# Designing a minibinder for a mixed aromatic and charged site on a nucleotidyltransferase

How do you cover a tryptophan when the surface around it is polar and charged? The indole ring suits hydrophobic partners, but its neighbors need hydrogen bonds to replace the water a binder pushes away. That is the problem at this site on a nucleotidyltransferase family protein from Pseudobdellovibrionaceae. All structures and binding effects described here are computed predictions, and none has been measured.

Target sequence: MKISKEMSRKQFAAAVVQQLEKHSISCVLVGGACVSIYTDEKHASKDLDFISPSSQENIEKALAEIGFERKGRYFNHPDSELYVEFPTGPVAIGNRIPVKPEGELKVQKTTIQMLSPTQSVMDRLSAWFHWNDRRSLIHALWICEKQPVSIDKIRRWAANENSEEKFGQFLEQYKKLSKK

Starting minibinder, 73 residues: MSKEIKKKVKALEKKTMDIFEKINDNEDIEMPEAIEILSEMLEEFKAAGASDEVLKEQAIKMAEFIDYKFHGY

Modelled complex:
Amino acid sequence: MKISKEMSRKQFAAAVVQQLEKHSISCVLVGGACVSIYTDEKHASKDLDFISPSSQENIEKALAEIGFERKGRYFNHPDSELYVEFPTGPVAIGNRIPVKPEGELKVQKTTIQMLSPTQSVMDRLSAWFHWNDRRSLIHALWICEKQPVSIDKIRRWAANENSEEKFGQFLEQYKKLSKK
Amino acid sequence: MSKEIKKKVKALEKKTMDIFEKINDNEDIEMPEAIEILSEMLEEFKAAGASDEVLKEQAIKMAEFIDYKFHGY
């Protein structure tokens, strides 16, 4: 796939994954891009975050073959407004609990490994629990509007995070969605 | 720590959460300014008589917040 300004986020992510796979570089889509995909672009940011065990140098070499340019932590392409980052791993909920990613997205022949909807909700709620990030709470609720999620799994995780009060605030808003 | 100091520390912890929210809501804030604001909060913990253990705990939490805000995903 060639990078172009007409590409969707899904197509752009697939092009990146396809190129990295060509170089035997594995990666997992995390963060706000998962929110964008699961909310049908209701959340829209320009960055895509991937976790990969490969070095930044090897990733840079691979992406340069298809026209990406590295600027510090970011990899930009002249034909796209989207850009990529490779934050330090591992794949974890809220930078705290390592997890195996449970989500997949297929774009033609390319499969993108990613957080599941339930994992993406937990990841957004971590910022609500620890940093009072209300935008992340809203993003978690937007995922719940469009995706089936396991509330029981989220509840158990929130208890392990000693965040039952803030989980209660999320649950109150979630129940309003169910009544619709 | 004394009961009086623990009460002051608890109030500062709440203030710190409010400051995290204000910084999160500021889309234009740059890292040095955010660090300065949080450094002032650490000085408030110290002035209130917080133990070295509490100061370390708060400093780590604030560093994790800076990483979240400016390197987050």
């Amino acid at each position: 796939m060639k990078i172009s300004k007409e590409m969707s986020r899904k197509q752009f992510a697939a092009a990146v994954v396809q190129q990295l796979e060509k170089h035997s570089i594995s990666c997992v889509l995390v963060g706000g891009a998962c929110v964008s995909i699961y909310t049908d672009e209701k959340h829209a940011s320009k960055d895509l975050d991937f976790i990969s065990p490969s070095s930044q140098e090897n990733i840079e070499k691979a992406l340069a073959e298809i026209g990406f340019e590295r600027k510090g932590r970011y990899f930009n392409h002249p034909d796209s407004e989207l850009y990529v980052e490779f934050p330090t791993g591992p794949v974890a909920i809220g930078n705290r609990i390592p997890v195996k990613p449970e989500g997949e997205l297929k774009v033609q022949k390319t499969t993108i490994q990613m957080l599941s909807p339930t994992q993406s909700v937990m990841d957004r709620l971590s910022a609500w629990f620890h940093w009072n990030d209300r935008r992340s709470l809203i993003h978690a609720l937007w995922i719940c509007e469009k995706q089936p999620v396991s509330i029981d799994k989220i509840r158990r995780w929130a208890a392990n995070e000693n965040s039952e009060e803030k989980f209660g605030q999320f649950l109150e808003q979630y129940k309003k969605l169910s009544k619709k | 720590m004394s009961k009086e100091i623990k009460k002051k520390v608890k109030a500062l912890e709440k203030k710190t959460m409010d400051i995290f929210e204000k910084i999160n809501d500021n889309e234009d804030i740059e890292m040095p300014e955010a660090i300065e604001i949080l450094s002032e909060m650490l000085e408030e913990f110290k002035a209130a008589g917080a133990s070295d253990e509490v100061l370390k705990e708060q400093a780590i939490k604030m560093a994790e917040f800076i990483d979240y805000k400016f390197h987050g995903y």

In the starting model, binder helices 1 and 3 surround target Trp131 with Phe20, Phe65 and Tyr68. The binder's Glu21 and Glu27 form salt bridges with target Arg134 and Arg135, respectively, while its terminal Tyr73 lies against target Val30, Gly31, Asp49 and Pro87. Each round mutates the template, meaning the best design so far, and is compared with it.

## Round 1: F20M, F65Y, Y68K, F70Y

Predicted affinity decreases sharply, and the variant has no reliable pose. Binder Phe20, Phe65 and Tyr68 all contact target Trp131 in the template, and Tyr68 also hydrogen-bonds to target Asp133 and Ser136. Disrupting this aromatic cluster is a likely cause, though the mutations cannot be separated.

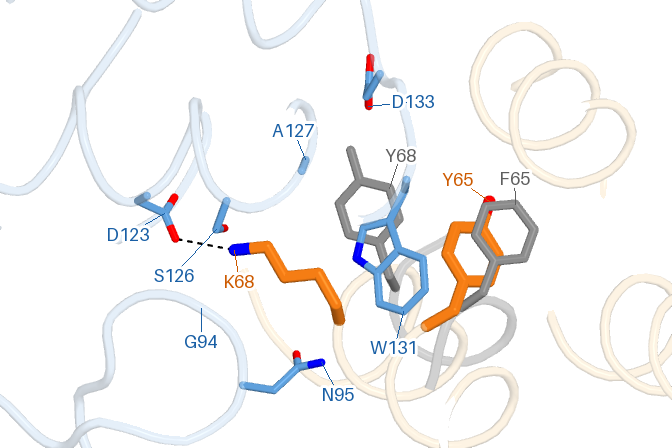
Y68K and F65Y near target Ala127, Trp131 and Asp133, with old side chains gray, new ones orange and target residues blue. Dashes in these pictures mark polar contacts in a single prediction; only those that persist from model to model count as bonds in the text.

## Round 2: E21Q, K61D

This pair scores far below the template and cannot be placed with confidence. Glutamine lacks the charge that binder Glu21 uses to pair with target Arg134. Binder Lys61 only grazes target His130 and Trp131, so the salt bridge is the more obvious suspect, although the charge reversal could also matter.

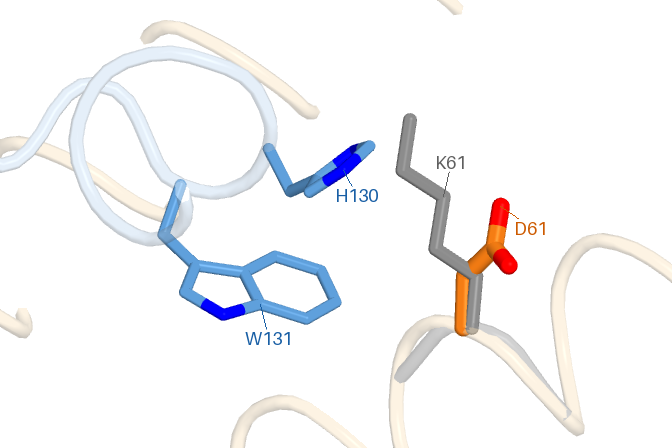
K61D beside target His130 and Trp131, with the variant overlaid on the template's pose.

## Round 3: F20W, D67H, H71Y, Y73R

Predicted affinity decreases greatly, with no dependable binding mode. The binder's Asp67 and His71 have only marginal contacts to lose. However, F20W puts a larger ring where the binder meets target Trp131, and Y73R replaces a well-packed terminal tyrosine. Either might disturb the fit.

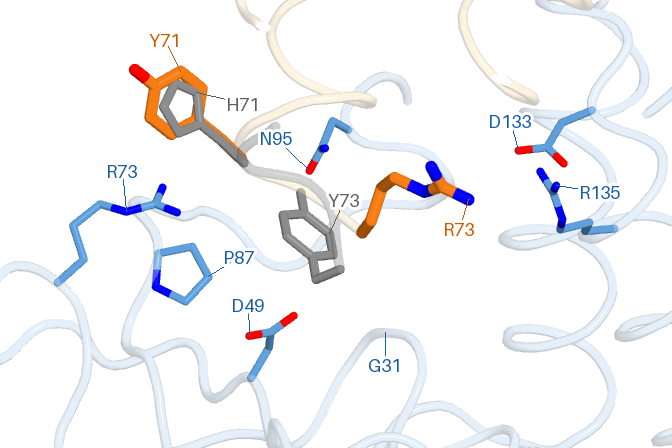
Y73R and H71Y, with target residues including Gly31, Asp49, Arg73 and Pro87.

## Round 4: E21D, K61M, Y68W, H71Q

The variant scores below the template. It also adopts a different pose: binder Trp68 lies against target Ile51 to Pro53 and Thr88 to Pro90, and binder Asp21 hydrogen-bonds to target Thr88 instead of pairing with Arg134. The new contacts apparently fail to compensate for the original ones.

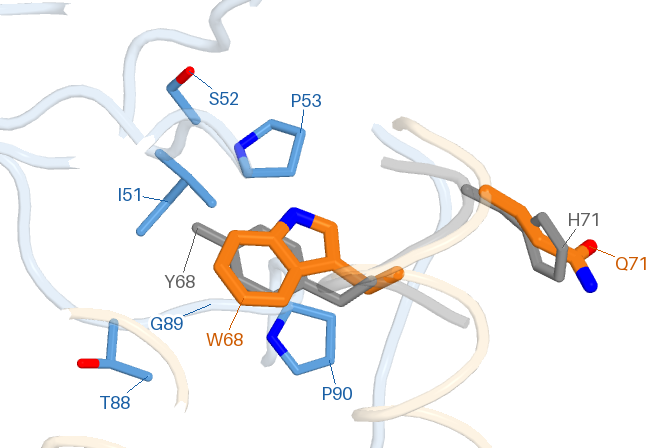
Y68W and H71Q with target Ile51 to Pro53 and Thr88 to Pro90, the old binder superimposed on the new pose.

## Round 5: I23M, E64G

A large decrease in predicted affinity follows, and the pose becomes uncertain. The contacts do not explain this, since binder Ile23 has no persistent target partner and Glu64 only brushes target Trp131.

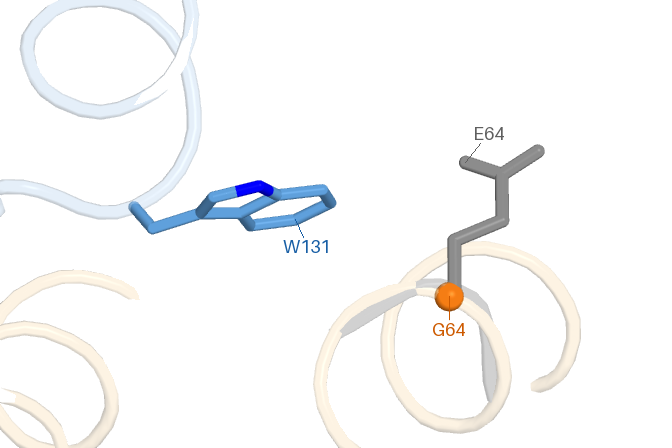
E64G near target Trp131, with the variant placed on the template's pose.

## Round 6: E27D, Y73R

Predicted affinity increases, and this variant becomes the template. The binder's shorter Asp27 keeps the salt bridge to target Arg135. Binder Arg73 makes only light contacts, including with target Gly32 and Asp49, where tyrosine had packed and hydrogen-bonded to target Asn95 as well. Attraction to that aspartate may help, but the contacts show no clear gain. Since Y73R also appears in round 3, that loss probably involves its companions.

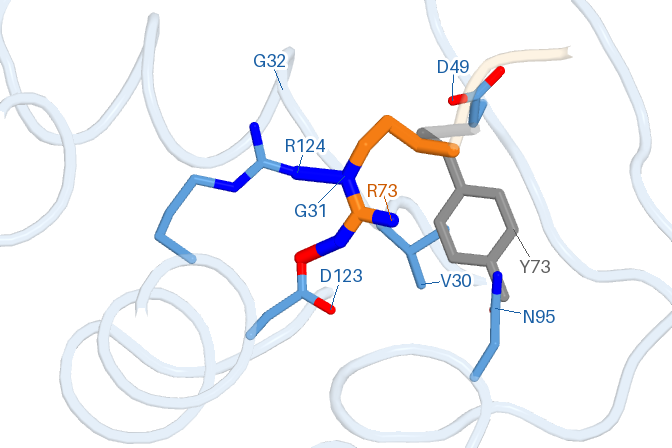
Y73R among target Val30, Gly31, Gly32, Asp49, Asn95 and Arg124.

## Round 7: D18K, E21H, D25Y, Y68N

These mutations score far below the new template, leaving no trustworthy pose. Binder helix 1 loses acidic groups near target Arg134 and Arg135, while binder position 68 loses its ring against target Trp131. Both charge pairing and packing plausibly suffer.

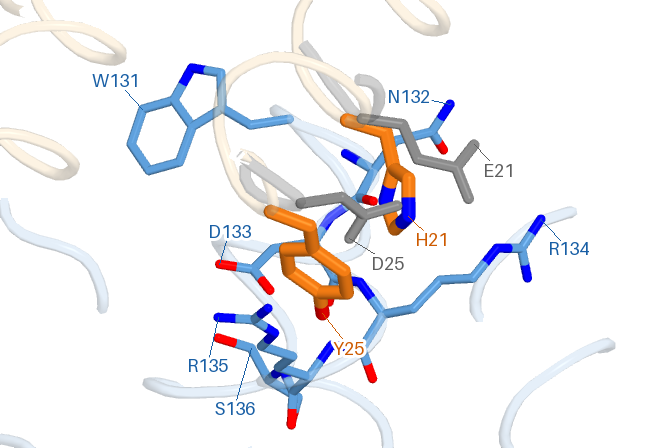
E21H and D25Y by target Trp131 to Ser136, with the variant superimposed on the template's pose.

## Round 8: D25N, D67H, Y68H, H71Y

The combination scores above the template, and all four mutations carry forward. Binder His68 still lies against target Trp131 and hydrogen-bonds to Asp133, but gives up tyrosine's contacts with target Ala127 and Ser136. Binder Tyr71 rests on target Arg73 without histidine's hydrogen bond, and the binder's Asn25 and His67 remain peripheral. Aromatic rings often suit arginine's flat, charged group, though no single mutation can take the credit.

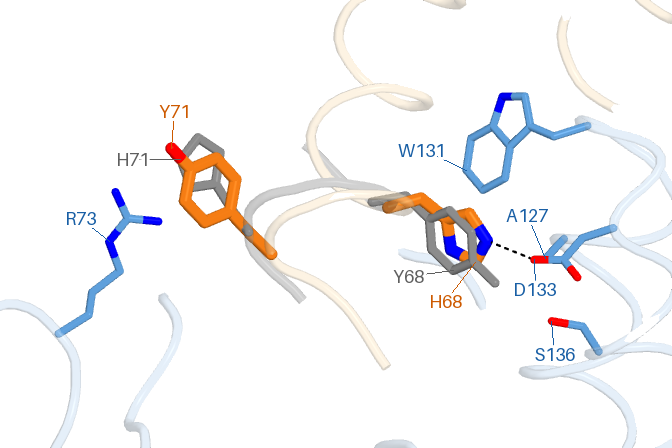
Y68H and H71Y with target Arg73, Ala127, Trp131, Asp133 and Ser136.

## Round 9: D18N, E64L, F65N, R73N

Here predicted affinity decreases steeply. Binder Leu64 and Asn65 still contact target Trp131, but the Glu64 salt bridge to target Arg96 disappears. In this template, binder Arg73 hydrogen-bonds through its backbone to target Gly32 and Arg124, whereas Asn73 merely skims them. A looser terminus and a polar substitute for binder Phe65 may both contribute.

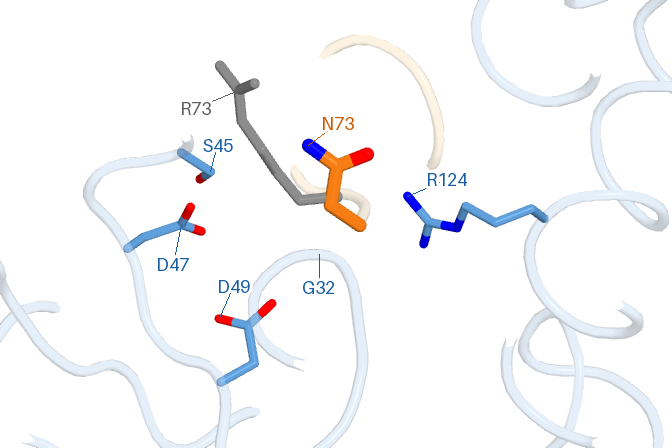
R73N near target Gly32, Ser45, Asp47, Asp49 and Arg124.

## Round 10: I23M, E40P, M41L, E64G

Predicted affinity increases, so all four enter the template. The contacts offer no explanation: binder positions 23, 40 and 41 have no lasting target partners, while Gly64 loses the salt bridge to target Arg96 and most of the contact with Trp131. I23M and E64G are the very pair from round 5, which suggests that their effect depends on the surrounding sequence.

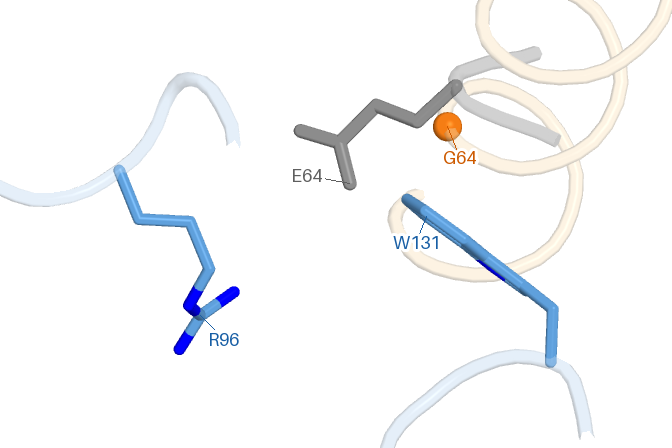
E64G alongside target Arg96 and Trp131.

## Round 11: N24W, H68W

The double tryptophan variant scores far below the template and has no convincing pose. In the template, binder Asn24 hydrogen-bonds to the backbone of target Trp131, and binder His68 to target Asp133. Bulky indoles probably cannot reproduce this close polar fit.

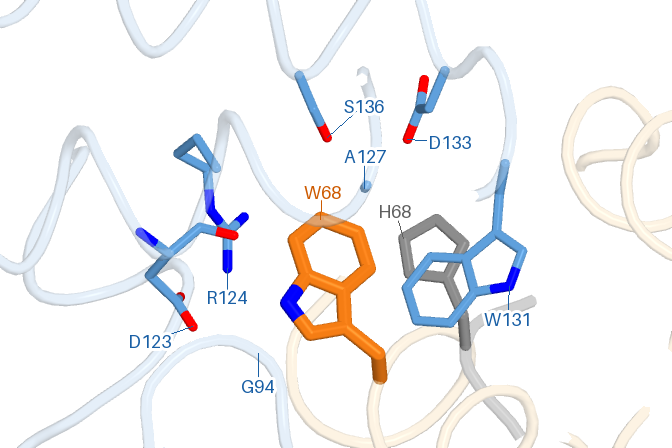
H68W with target Arg124, Ala127, Trp131, Asp133 and Ser136.

## Round 12: E21Y, F70W

Predicted affinity decreases by a wide margin. Binder Tyr21 still touches target Asn132 but loses the salt bridge to Arg134, and binder Met17 no longer rests against target Trp131. Binder Trp70 keeps the backbone hydrogen bond to target Arg73, so the visible losses point more toward position 21.

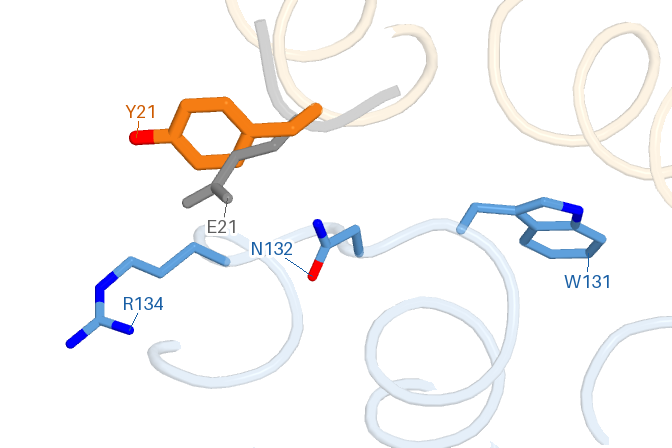
E21Y beside target Trp131, Asn132 and Arg134.

## Round 13: E21Q, N24E, H68S, R73N

This set scores far below the template, with its placement unresolved. The binder loses its charged partner for target Arg134, a ring against target Trp131 and the arginine lying along target Val30 and Asp49. N24E also adds an acid near target Asp133, which could repel it.

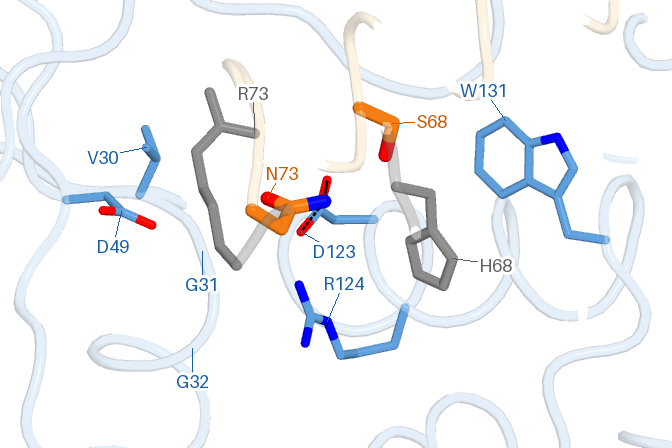
R73N and H68S with target Val30, Gly32, Asp49, Arg124 and Trp131.

## Round 14: D27E, H68Y

With these two starting residues restored, predicted affinity decreases. Binder Tyr68 regains contact with target Ala127 and Ser136, but binder Glu27 only grazes target Arg135, where Asp27 forms a salt bridge. The lost bridge may outweigh the extra contacts, or histidine may simply suit this template better.

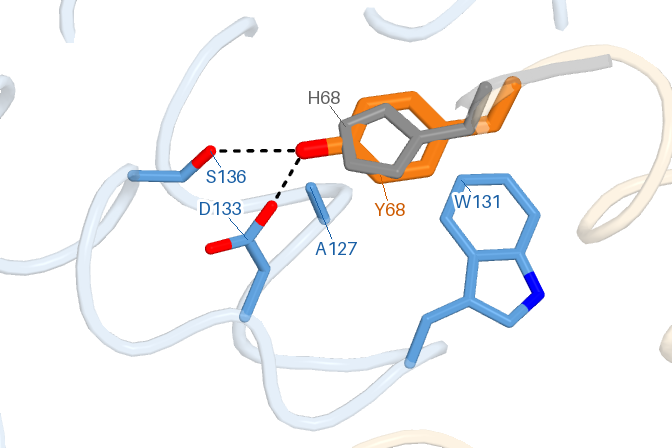
H68Y among target Ala127, Trp131, Asp133 and Ser136.

## Round 15: M17Q, F20V, E21S, R73A

Predicted affinity decreases heavily, and no reliable complex emerges. In the template, binder Met17 lies across target His130, Trp131 and Asn132. Making it polar while shortening binder Phe20, Glu21 and Arg73 probably strips away too much packing and charge pairing.

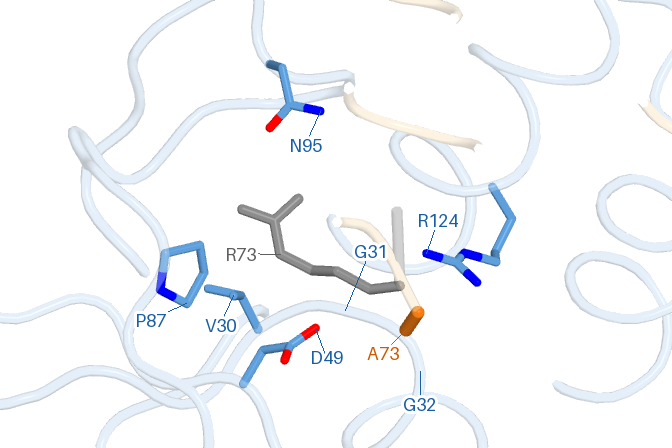
R73A near target Val30, Gly31, Gly32, Asp49 and Arg124.

## Round 16: E21K, H68F

The result scores far below the template and lacks a credible pose. Binder Lys21 would present a positive charge to target Arg134, while binder Phe68 keeps a ring but cannot hydrogen-bond to target Asp133. Either change could account for the loss.

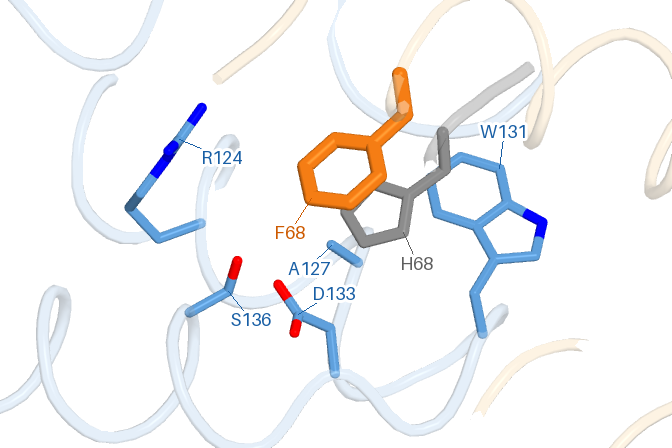
H68F with target Arg124, Ala127, Trp131, Asp133 and Ser136.

## Round 17: E21Q, F65N

Predicted affinity decreases. Binder Gln21 keeps contact with target Asn132 but loses Arg134, and binder Asn65 offers target Trp131 a small amide in place of a ring. Elsewhere, binder Asn25 gains a backbone hydrogen bond to target Arg135, and binder Arg73 picks up target Pro87 and Thr88, apparently without making up the difference.

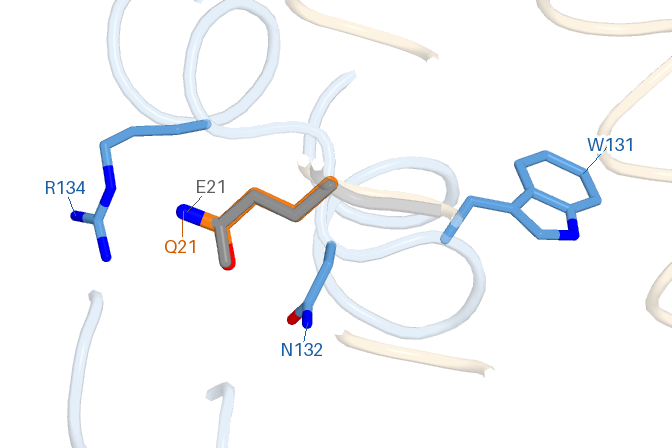
E21Q next to target Trp131, Asn132 and Arg134.

## The best design

The round 10 template is the best overall and scores far above the starting design. It carries E27D and Y73R from round 6; D25N, D67H, Y68H and H71Y from round 8; and I23M, E40P, M41L and E64G from round 10. Its interface is predicted with confidence.

Final sequence: MSKEIKKKVKALEKKTMDIFEKMNNNDDIEMPEAIEILSPLLEEFKAAGASDEVLKEQAIKMAGFIHHKFYGR

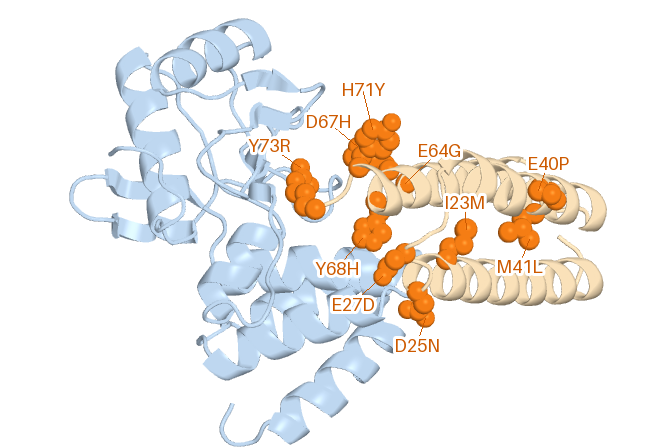
The whole final complex, with the target pale blue, the binder pale orange and side chains that differ from the start as orange spheres.

## What this target wants from a binder

The predictions favor hydrophobic cover for target Trp131 from binder Met17, Phe20 and Phe65, edged by hydrogen bonds from Asn24 and the Lys61 backbone. Binder position 68 appears to need a modest ring that can also hydrogen-bond to target Asp133. Histidine fills that role in the best design, and tyrosine can as well.

They also favor acids facing target Arg134 and Arg135, supplied by binder Glu21 and Asp27. Every variant that replaces Glu21 scores below its template, even with aspartate. At the binder's C-terminal end, Tyr71 and the Phe70 backbone engage target Arg73, while the binder's own Arg73 lies along target Val30 and Asp49 and bonds through its backbone to target Gly32 and Arg124.

Because the mutations always come in groups, these preferences are inferences. On that basis, the predictions argue against neutralizing or reversing the charge at binder position 21, putting tryptophan at 20, 24 or 68, swapping the rings at 65 and 68 for small polar groups, or shortening the terminal arginine.